# Shaping a minibinder for a methyltransferase DNA-binding domain

The target is a methylated-DNA-[protein]-cysteine S-methyltransferase DNA binding domain-containing protein from Actinomycetota, possibly a single domain of it.

Target sequence: MTPAPPGFHPHPDPTDLTPFQQAVVGVVTTLRKGEVATYAEVADDAGHPGAGQAVANVLRRVPDLPWWRVVPAGGRLYRTHAPTQAPLLRAEGVELTEDTTGRLHVDVG

Starting binder, 68 residues: SEEEKEAEAIAQFFFNAFMEFAKYAKKRGPKSIKAAKKRFDSAKETIKETATPKQLKEFIKKFEAYMQ

A model of the two together, with the target as the first chain:
Amino acid sequence: MTPAPPGFHPHPDPTDLTPFQQAVVGVVTTLRKGEVATYAEVADDAGHPGAGQAVANVLRRVPDLPWWRVVPAGGRLYRTHAPTQAPLLRAEGVELTEDTTGRLHVDVG
Amino acid sequence: SEEEKEAEAIAQFFFNAFMEFAKYAKKRGPKSIKAAKKRFDSAKETIKETATPKQLKEFIKKFEAYMQ
Repeated sequence: MTPAPPGFHPHPDPTDLTPFQQAVVGVVTTLRKGEVATYAEVADDAGHPGAGQAVANVLRRVPDLPWWRVVPAGGRLYRTHAPTQAPLLRAEGVELTEDTTGRLHVDVG
Repeated sequence: SEEEKEAEAIAQFFFNAFMEFAKYAKKRGPKSIKAAKKRFDSAKETIKETATPKQLKEFIKKFEAYMQ
């Protein structure tokens, strides 16, 4: 991953996103440096409790969202994401700890 | 210019997205409405990166009218 921070680029036509998908974009773009939310929290705020997988789908589709600020329940980073996600979070001052299984967690406190 | 048009379109895209979130917050009740008003401060910072001052003023006015 390049060290350049993500910026805003031309985005997909809004008519290609459902209202829920647009709401997910709306929630995620309010996350600032050092803030994190879970997929479930984003889904709930976007009006569809329990739709965490749909949030993940939006993060893959829409460019230049701060996807690294969205984490699984309990803050436990997916092993496939952690090599890219952890440095981004640390650069923003987010504390990470390693559990006994070797998985990285976002430290809430 | 093309850069100015693109920047205004980006600002409009993010404002529209935030308004979809605000729409759901309004349907969910006073706790969610309060949270959306608080989150609008963060949304303004994102939108400000590409919005003209005129656009930003218009967006604030629209949000406040919608959420009153």

The site centers on a target helix carrying Q22, A23, V25, V27, T29 and T30. Nearby lie the target's loop residues H11, P14 and R32 and its acidic pair, D44 and D45. The binder meets this surface with helix 1, including positions 10 to 28, and helix 2, including positions 39 to 46.

All structures and binding effects here are computed, not measured. Each variant is built on and compared with the template, the best design so far.

## 1. N to H at position 16

Binder N16, in helix 1, only grazes target Q22. Is predicted binding better with histidine here, or not?

Not better; it is about unchanged. H16 hydrogen-bonds to target Q22, while binder I10 loses contact with target H11. A bond at the rim may gain little over bonding to water. The template keeps N16.

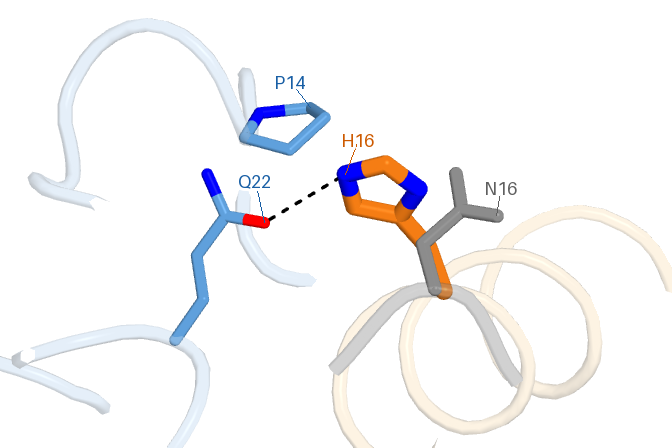
N to H at position 16, with the old side chain gray, the new one orange, and target P14 and Q22 blue. Here and below, any dashes link polar atoms that lie close in one sampled model; some don't hold up in repeat predictions, and the text doesn't count them.

## 2. F to Y at position 21

Binder F21, in helix 1, rests against target A23, V27 and D45. Does tyrosine leave predicted binding intact?

Yes, and it improves it greatly. Y21 keeps those partners and adds target G26, and binder A17 reaches target Q22. Binder I10 loses target H11, and binder R39 and T46 lose hydrogen bonds to target T30 and R32, respectively. A hydroxyl-bearing ring plausibly suits this boundary between nonpolar and acidic surface. This variant becomes the template.

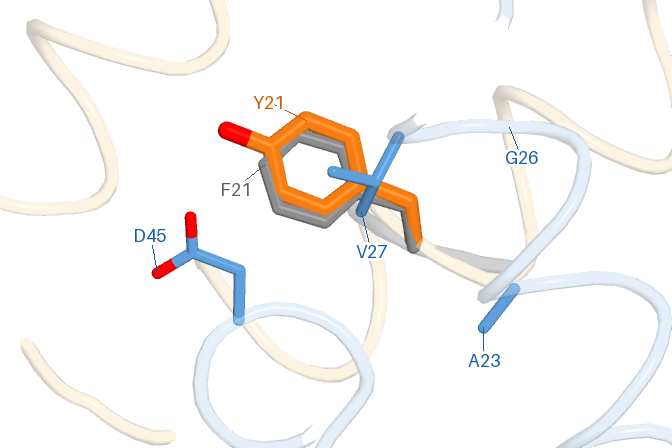
F to Y at position 21, beside target A23, G26, V27 and D45.

## 3. N to K at position 16, Y to K at position 24

In helix 1, binder N16 brushes target Q22, and Y24 covers target A23, A46 and G47. Before two lysines go on the order sheet, are they expected to hurt binding?

Yes, predicted binding suffers badly, and the binder cannot be placed reliably. Losing the ring may remove useful packing, but the two effects cannot be separated. The template stands.

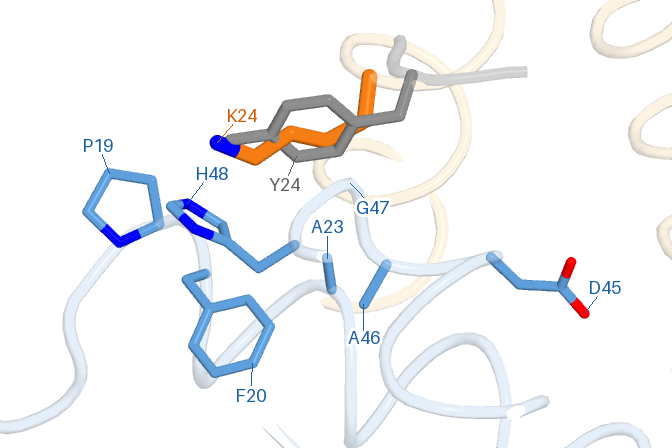
Y to K at position 24, near target A23, A46 and G47.

## 4. E to L at position 20, R to K at position 28

Binder E20 lies against target P19, Q22 and A23. Farther along helix 1, R28 holds target D44 through packing, a salt bridge and a hydrogen bond to its backbone. Would leucine and lysine make the binder better?

Probably not; it looks far worse, with no dependable binding arrangement. Leucine removes a charge and lysine has fewer hydrogen-bond donors than arginine, so either could contribute. Neither is kept.

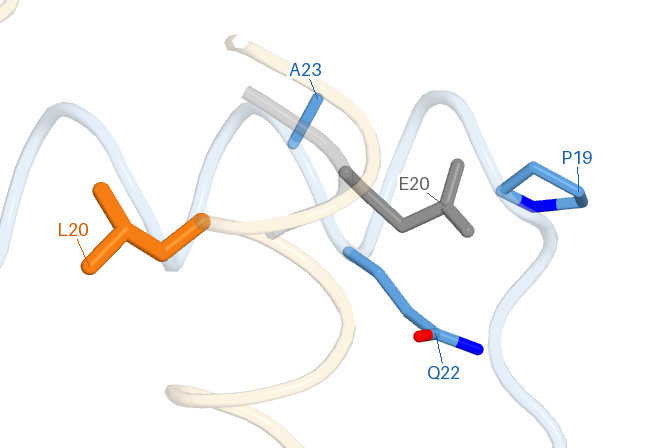
E to L at position 20, overlaid on the template's pose beside target P19, Q22 and A23.

## 5. Y to V at position 24

Binder Y24 spans target A23, A46 and G47. Does valine sacrifice predicted binding strength?

Yes, a great deal, and the binder's placement becomes uncertain. Valine is short and a weak helix former, and this template may depend on the ring's reach to stay seated. Y24 stays.

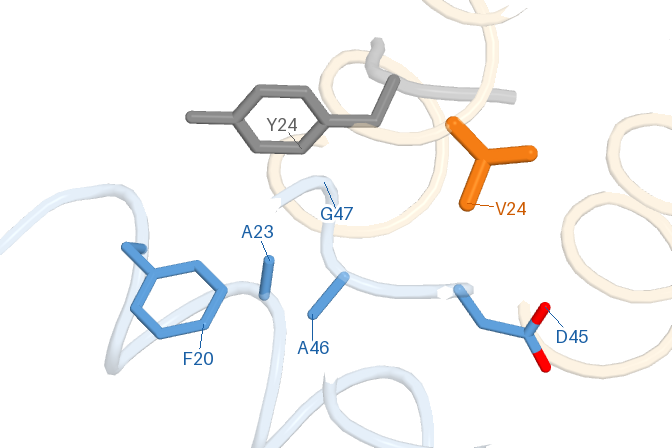
Y to V at position 24, superimposed on the template's pose near target A23, A46 and G47.

## 6. A to R at position 43

Binder A43, in helix 2, makes only glancing contact with target T30. If the arginine variant were built, would it beat the template?

Probably not; it is predicted to fall far short. R43 merely skims target T29 and T30, while binder F13 loses target V25 and V62, and binder S42 loses target T30. A charged group may be hard to accommodate here, disturbing packing elsewhere. The template is unchanged.

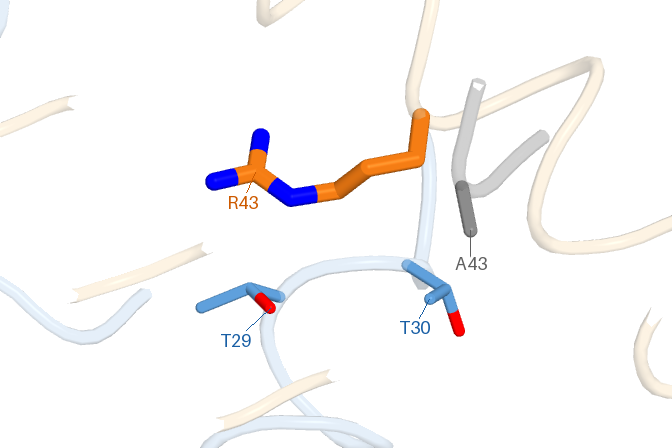
A to R at position 43, beside target T29 and T30.

## 7. S to T at position 42

Binder S42, in helix 2, sits against target T30 and R32. Is modelled binding better with threonine, or not?

Not better; it is much the same. T42 keeps both contacts and hydrogen-bonds to target R32, and binder F13 picks up target P12. Either small hydroxyl side chain seems adequate. S42 remains.

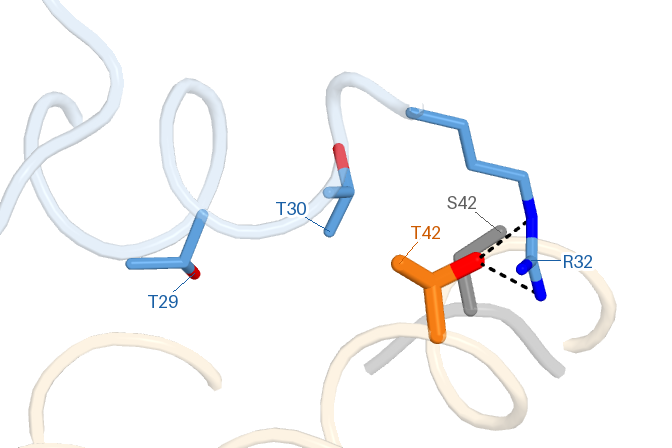
S to T at position 42, with target T29, T30 and R32.

## 8. E to D at position 20

Binder E20 contacts target P19, Q22 and A23. Does the shorter aspartate leave binding intact?

No, it severely impairs predicted binding, and no trustworthy pose emerges. Aspartate holds its charge closer to the backbone and favors helices less, either of which might unsettle this stretch. The template keeps E20.

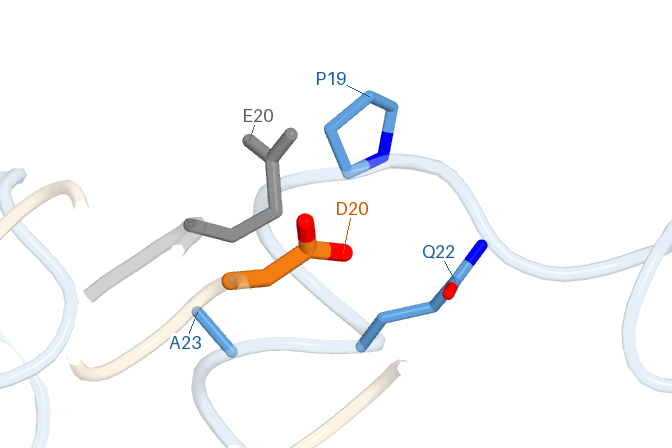
E to D at position 20, laid onto the template's pose beside target P19, Q22 and A23.

## 9. A to K at position 35

Binder A35, in helix 2, has no consistent contact with the target. Before ordering lysine here, should we expect it to hurt binding?

No, it is predicted to help. K35 forms a salt bridge with target D45, probably because its long, positive side chain spans a gap that alanine cannot. This variant becomes the template, carrying Y21 and K35.

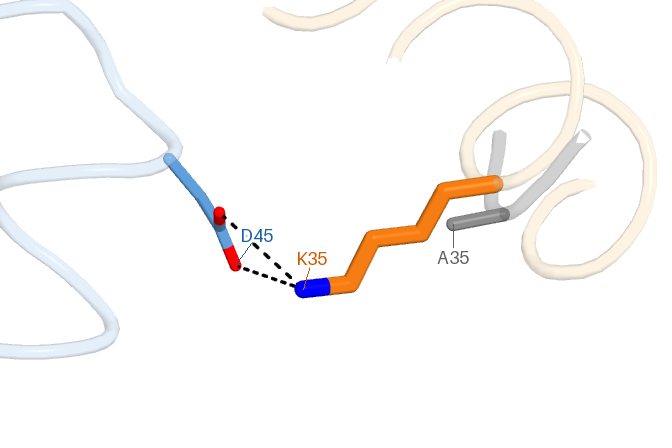
A to K at position 35, with target D45.

## 10. F to K at position 14

Binder F14, in helix 1, nestles against target H11, V25 and T29. Would lysine make the binder better?

Probably not; it looks unchanged. K14 finds no lasting partner, and binder R28 stops packing against target D44. The contacts do not explain why these losses cost so little. F14 is retained.

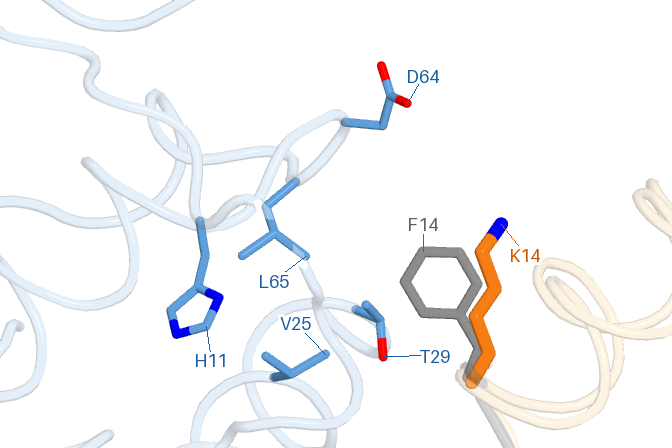
F to K at position 14, near target H11, V25 and T29.

## 11. Y to V at position 24, with K35 present

In the current template, binder Y24 still covers target A23, A46 and G47. Does valine sacrifice binding strength in this setting?

Yes, predicted strength drops sharply, again without a reliable pose. The salt bridge from binder K35 apparently cannot make up for the missing ring. The template stands.

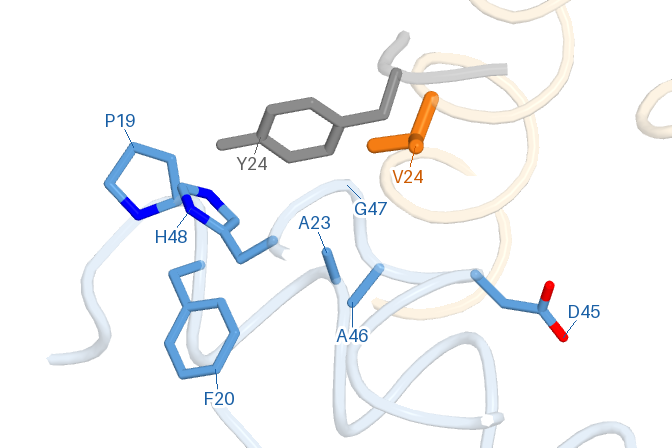
Y to V at position 24, beside target A23, D45, A46 and G47.

## 12. F to M at position 13, Y to E at position 24

Binder F13, in helix 1, sits among target P12, P14, L17, V25 and V62, while Y24 meets target A23, A46 and G47. If built, would a variant with methionine and glutamate beat the template?

Probably not; its computed binding is far weaker. M13 retains only target P14, and E24 only target A46 and G47. Binder R28 also loses its packing with target D44. In exchange, binder K35 leans on target D45, and binder R39 and S42 hydrogen-bond to target T30 and R32, respectively.

Lost hydrophobic contact and a negative charge near the target's acidic pair are both plausible causes. Neither substitution is kept.

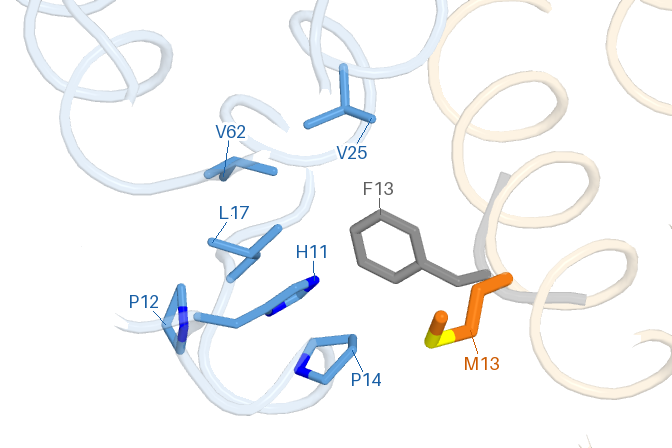
F to M at position 13, among target P12, P14, L17, V25 and V62.

## 13. Y to V at position 24, A to L at position 43

Binder Y24 lies over target A23, A46 and G47, and binder A43 grazes target T30. Is predicted binding better with valine and leucine together, or not?

Better, yes. V24 contacts target A46 and G47, while L43 only brushes target T29 and T30. Binder F18 gains target G26, binder S42 hydrogen-bonds to target R32, and binder R28 loses its packing with target D44.

This variant differs from variant 11 only by L43, so leucine makes the difference when V24 is present, although it is untested alone. Its faint target contacts do not explain this; perhaps it improves packing between the binder's helices. Both substitutions enter the template.

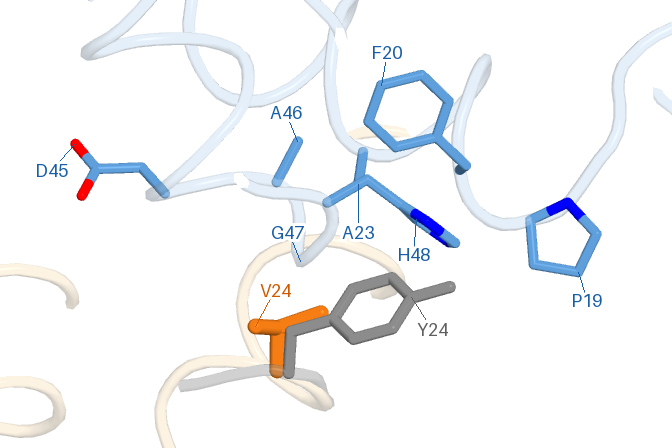
Y to V at position 24, with target F20, A23, A46 and G47.

## 14. E to A at position 20

Binder E20 still rests on target P19, Q22 and A23. Does alanine leave predicted binding intact?

Yes, essentially untouched. A20 keeps target Q22 and A23, while binder F14 loses target H11. The charge appears dispensable in this template. Alanine and glutamate both favor helices, which may be why they fare better than aspartate, though that was tried on an earlier template. E20 stays.

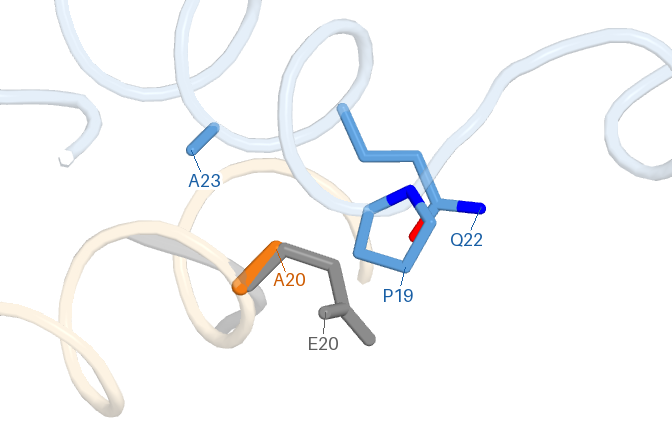
E to A at position 20, near target P19, Q22 and A23.

## 15. A to S at position 17

Binder A17, in helix 1, tucks against target Q22 and V25. Before serine goes on the order sheet, does it hurt modelled binding?

No, it is essentially neutral. S17 keeps both partners, although binder F14 loses target H11. Serine is probably small enough to fit the same space. The template keeps A17.

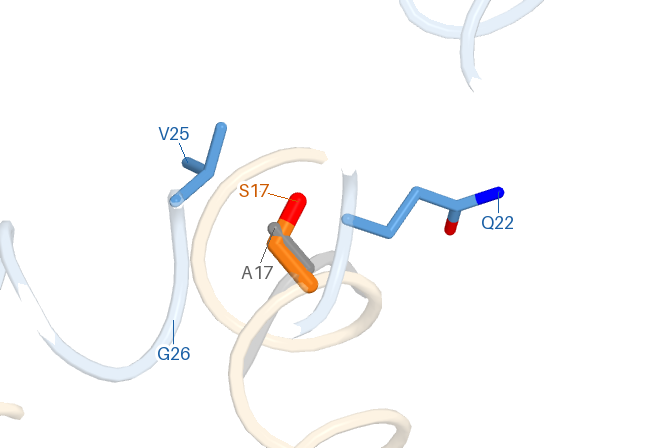
A to S at position 17, beside target Q22, V25 and G26.

## 16. K to R at position 35

Binder K35 forms a salt bridge with target D45. Would arginine make the binder better?

Probably not; the prediction is about level. R35 makes the same bridge, suggesting that reach and positive charge matter more than the shape of the tip. K35 remains.

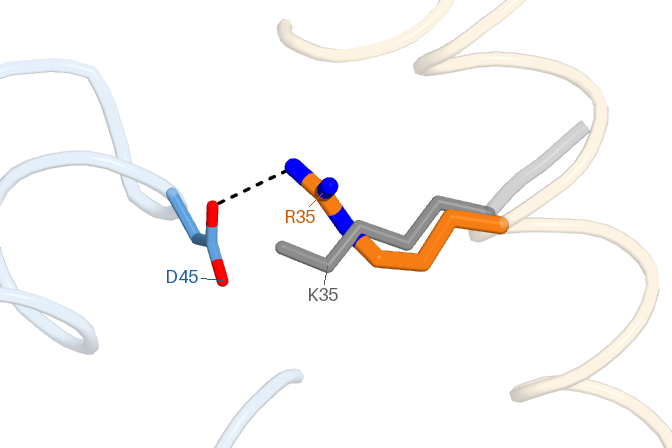
K to R at position 35, with target D45.

## 17. R to N at position 39

Binder R39, in helix 2, lies against target T30 and forms a salt bridge with target D45. Does asparagine sacrifice binding strength?

Yes, predicted strength falls. N39 keeps target T30 but loses the bridge, while binder Y21 gains contact with target G26. The likely cost is that a short, neutral side chain cannot pair with the acid. R39 stays.

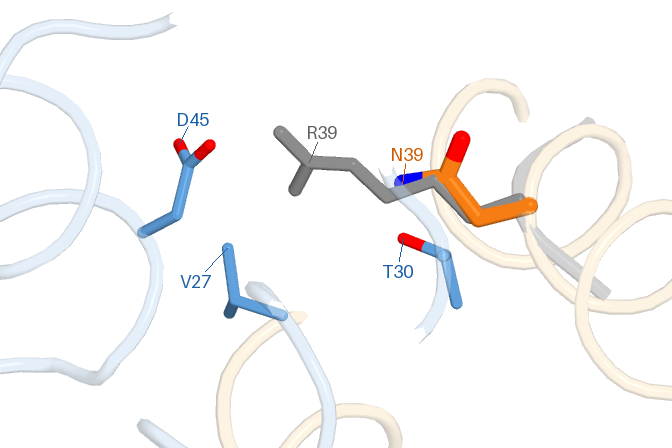
R to N at position 39, near target V27, T30 and D45.

## The resulting design

Variant 13 is the best overall, with predicted binding far better than the start. It carries F to Y at position 21, Y to V at position 24, A to K at position 35 and A to L at position 43, and its interface is modelled with confidence.

Final sequence: SEEEKEAEAIAQFFFNAFMEYAKVAKKRGPKSIKKAKKRFDSLKETIKETATPKQLKEFIKKFEAYMQ

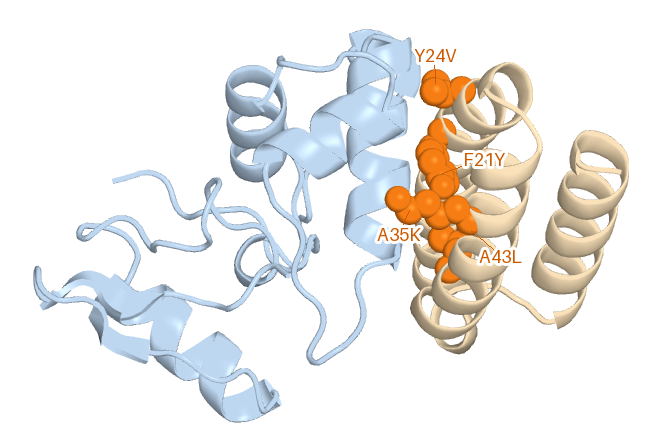
The final complex, with the target pale blue, the binder pale orange and the side chains that differ from the start as orange spheres.

## What this target wants from a binder

The predictions favor a largely nonpolar face on helix 1. Binder F13, F14 and F18 cover the surface around target V25, G26 and T30, though position 14 tolerates lysine. Tyrosine is strongly preferred to phenylalanine at position 21. Small side chains serve at position 17, and glutamate or alanine at 20.

Around the target's acidic pair, the predictions favor long, positive side chains: lysine or arginine at binder position 35 and arginine at 39, both reaching target D45. Binder R28 pairs with target D44, though it is never varied alone. Serine or threonine suits position 42, beside target R32.

Binder positions 24 and 43 are best chosen together: with alanine at 43, tyrosine is favored at 24, while valine at 24 fares well only alongside leucine at 43. The predictions argue against aspartate at 20, asparagine at 39 and arginine at 43, and against the paired substitutions of variants 3, 4 and 12.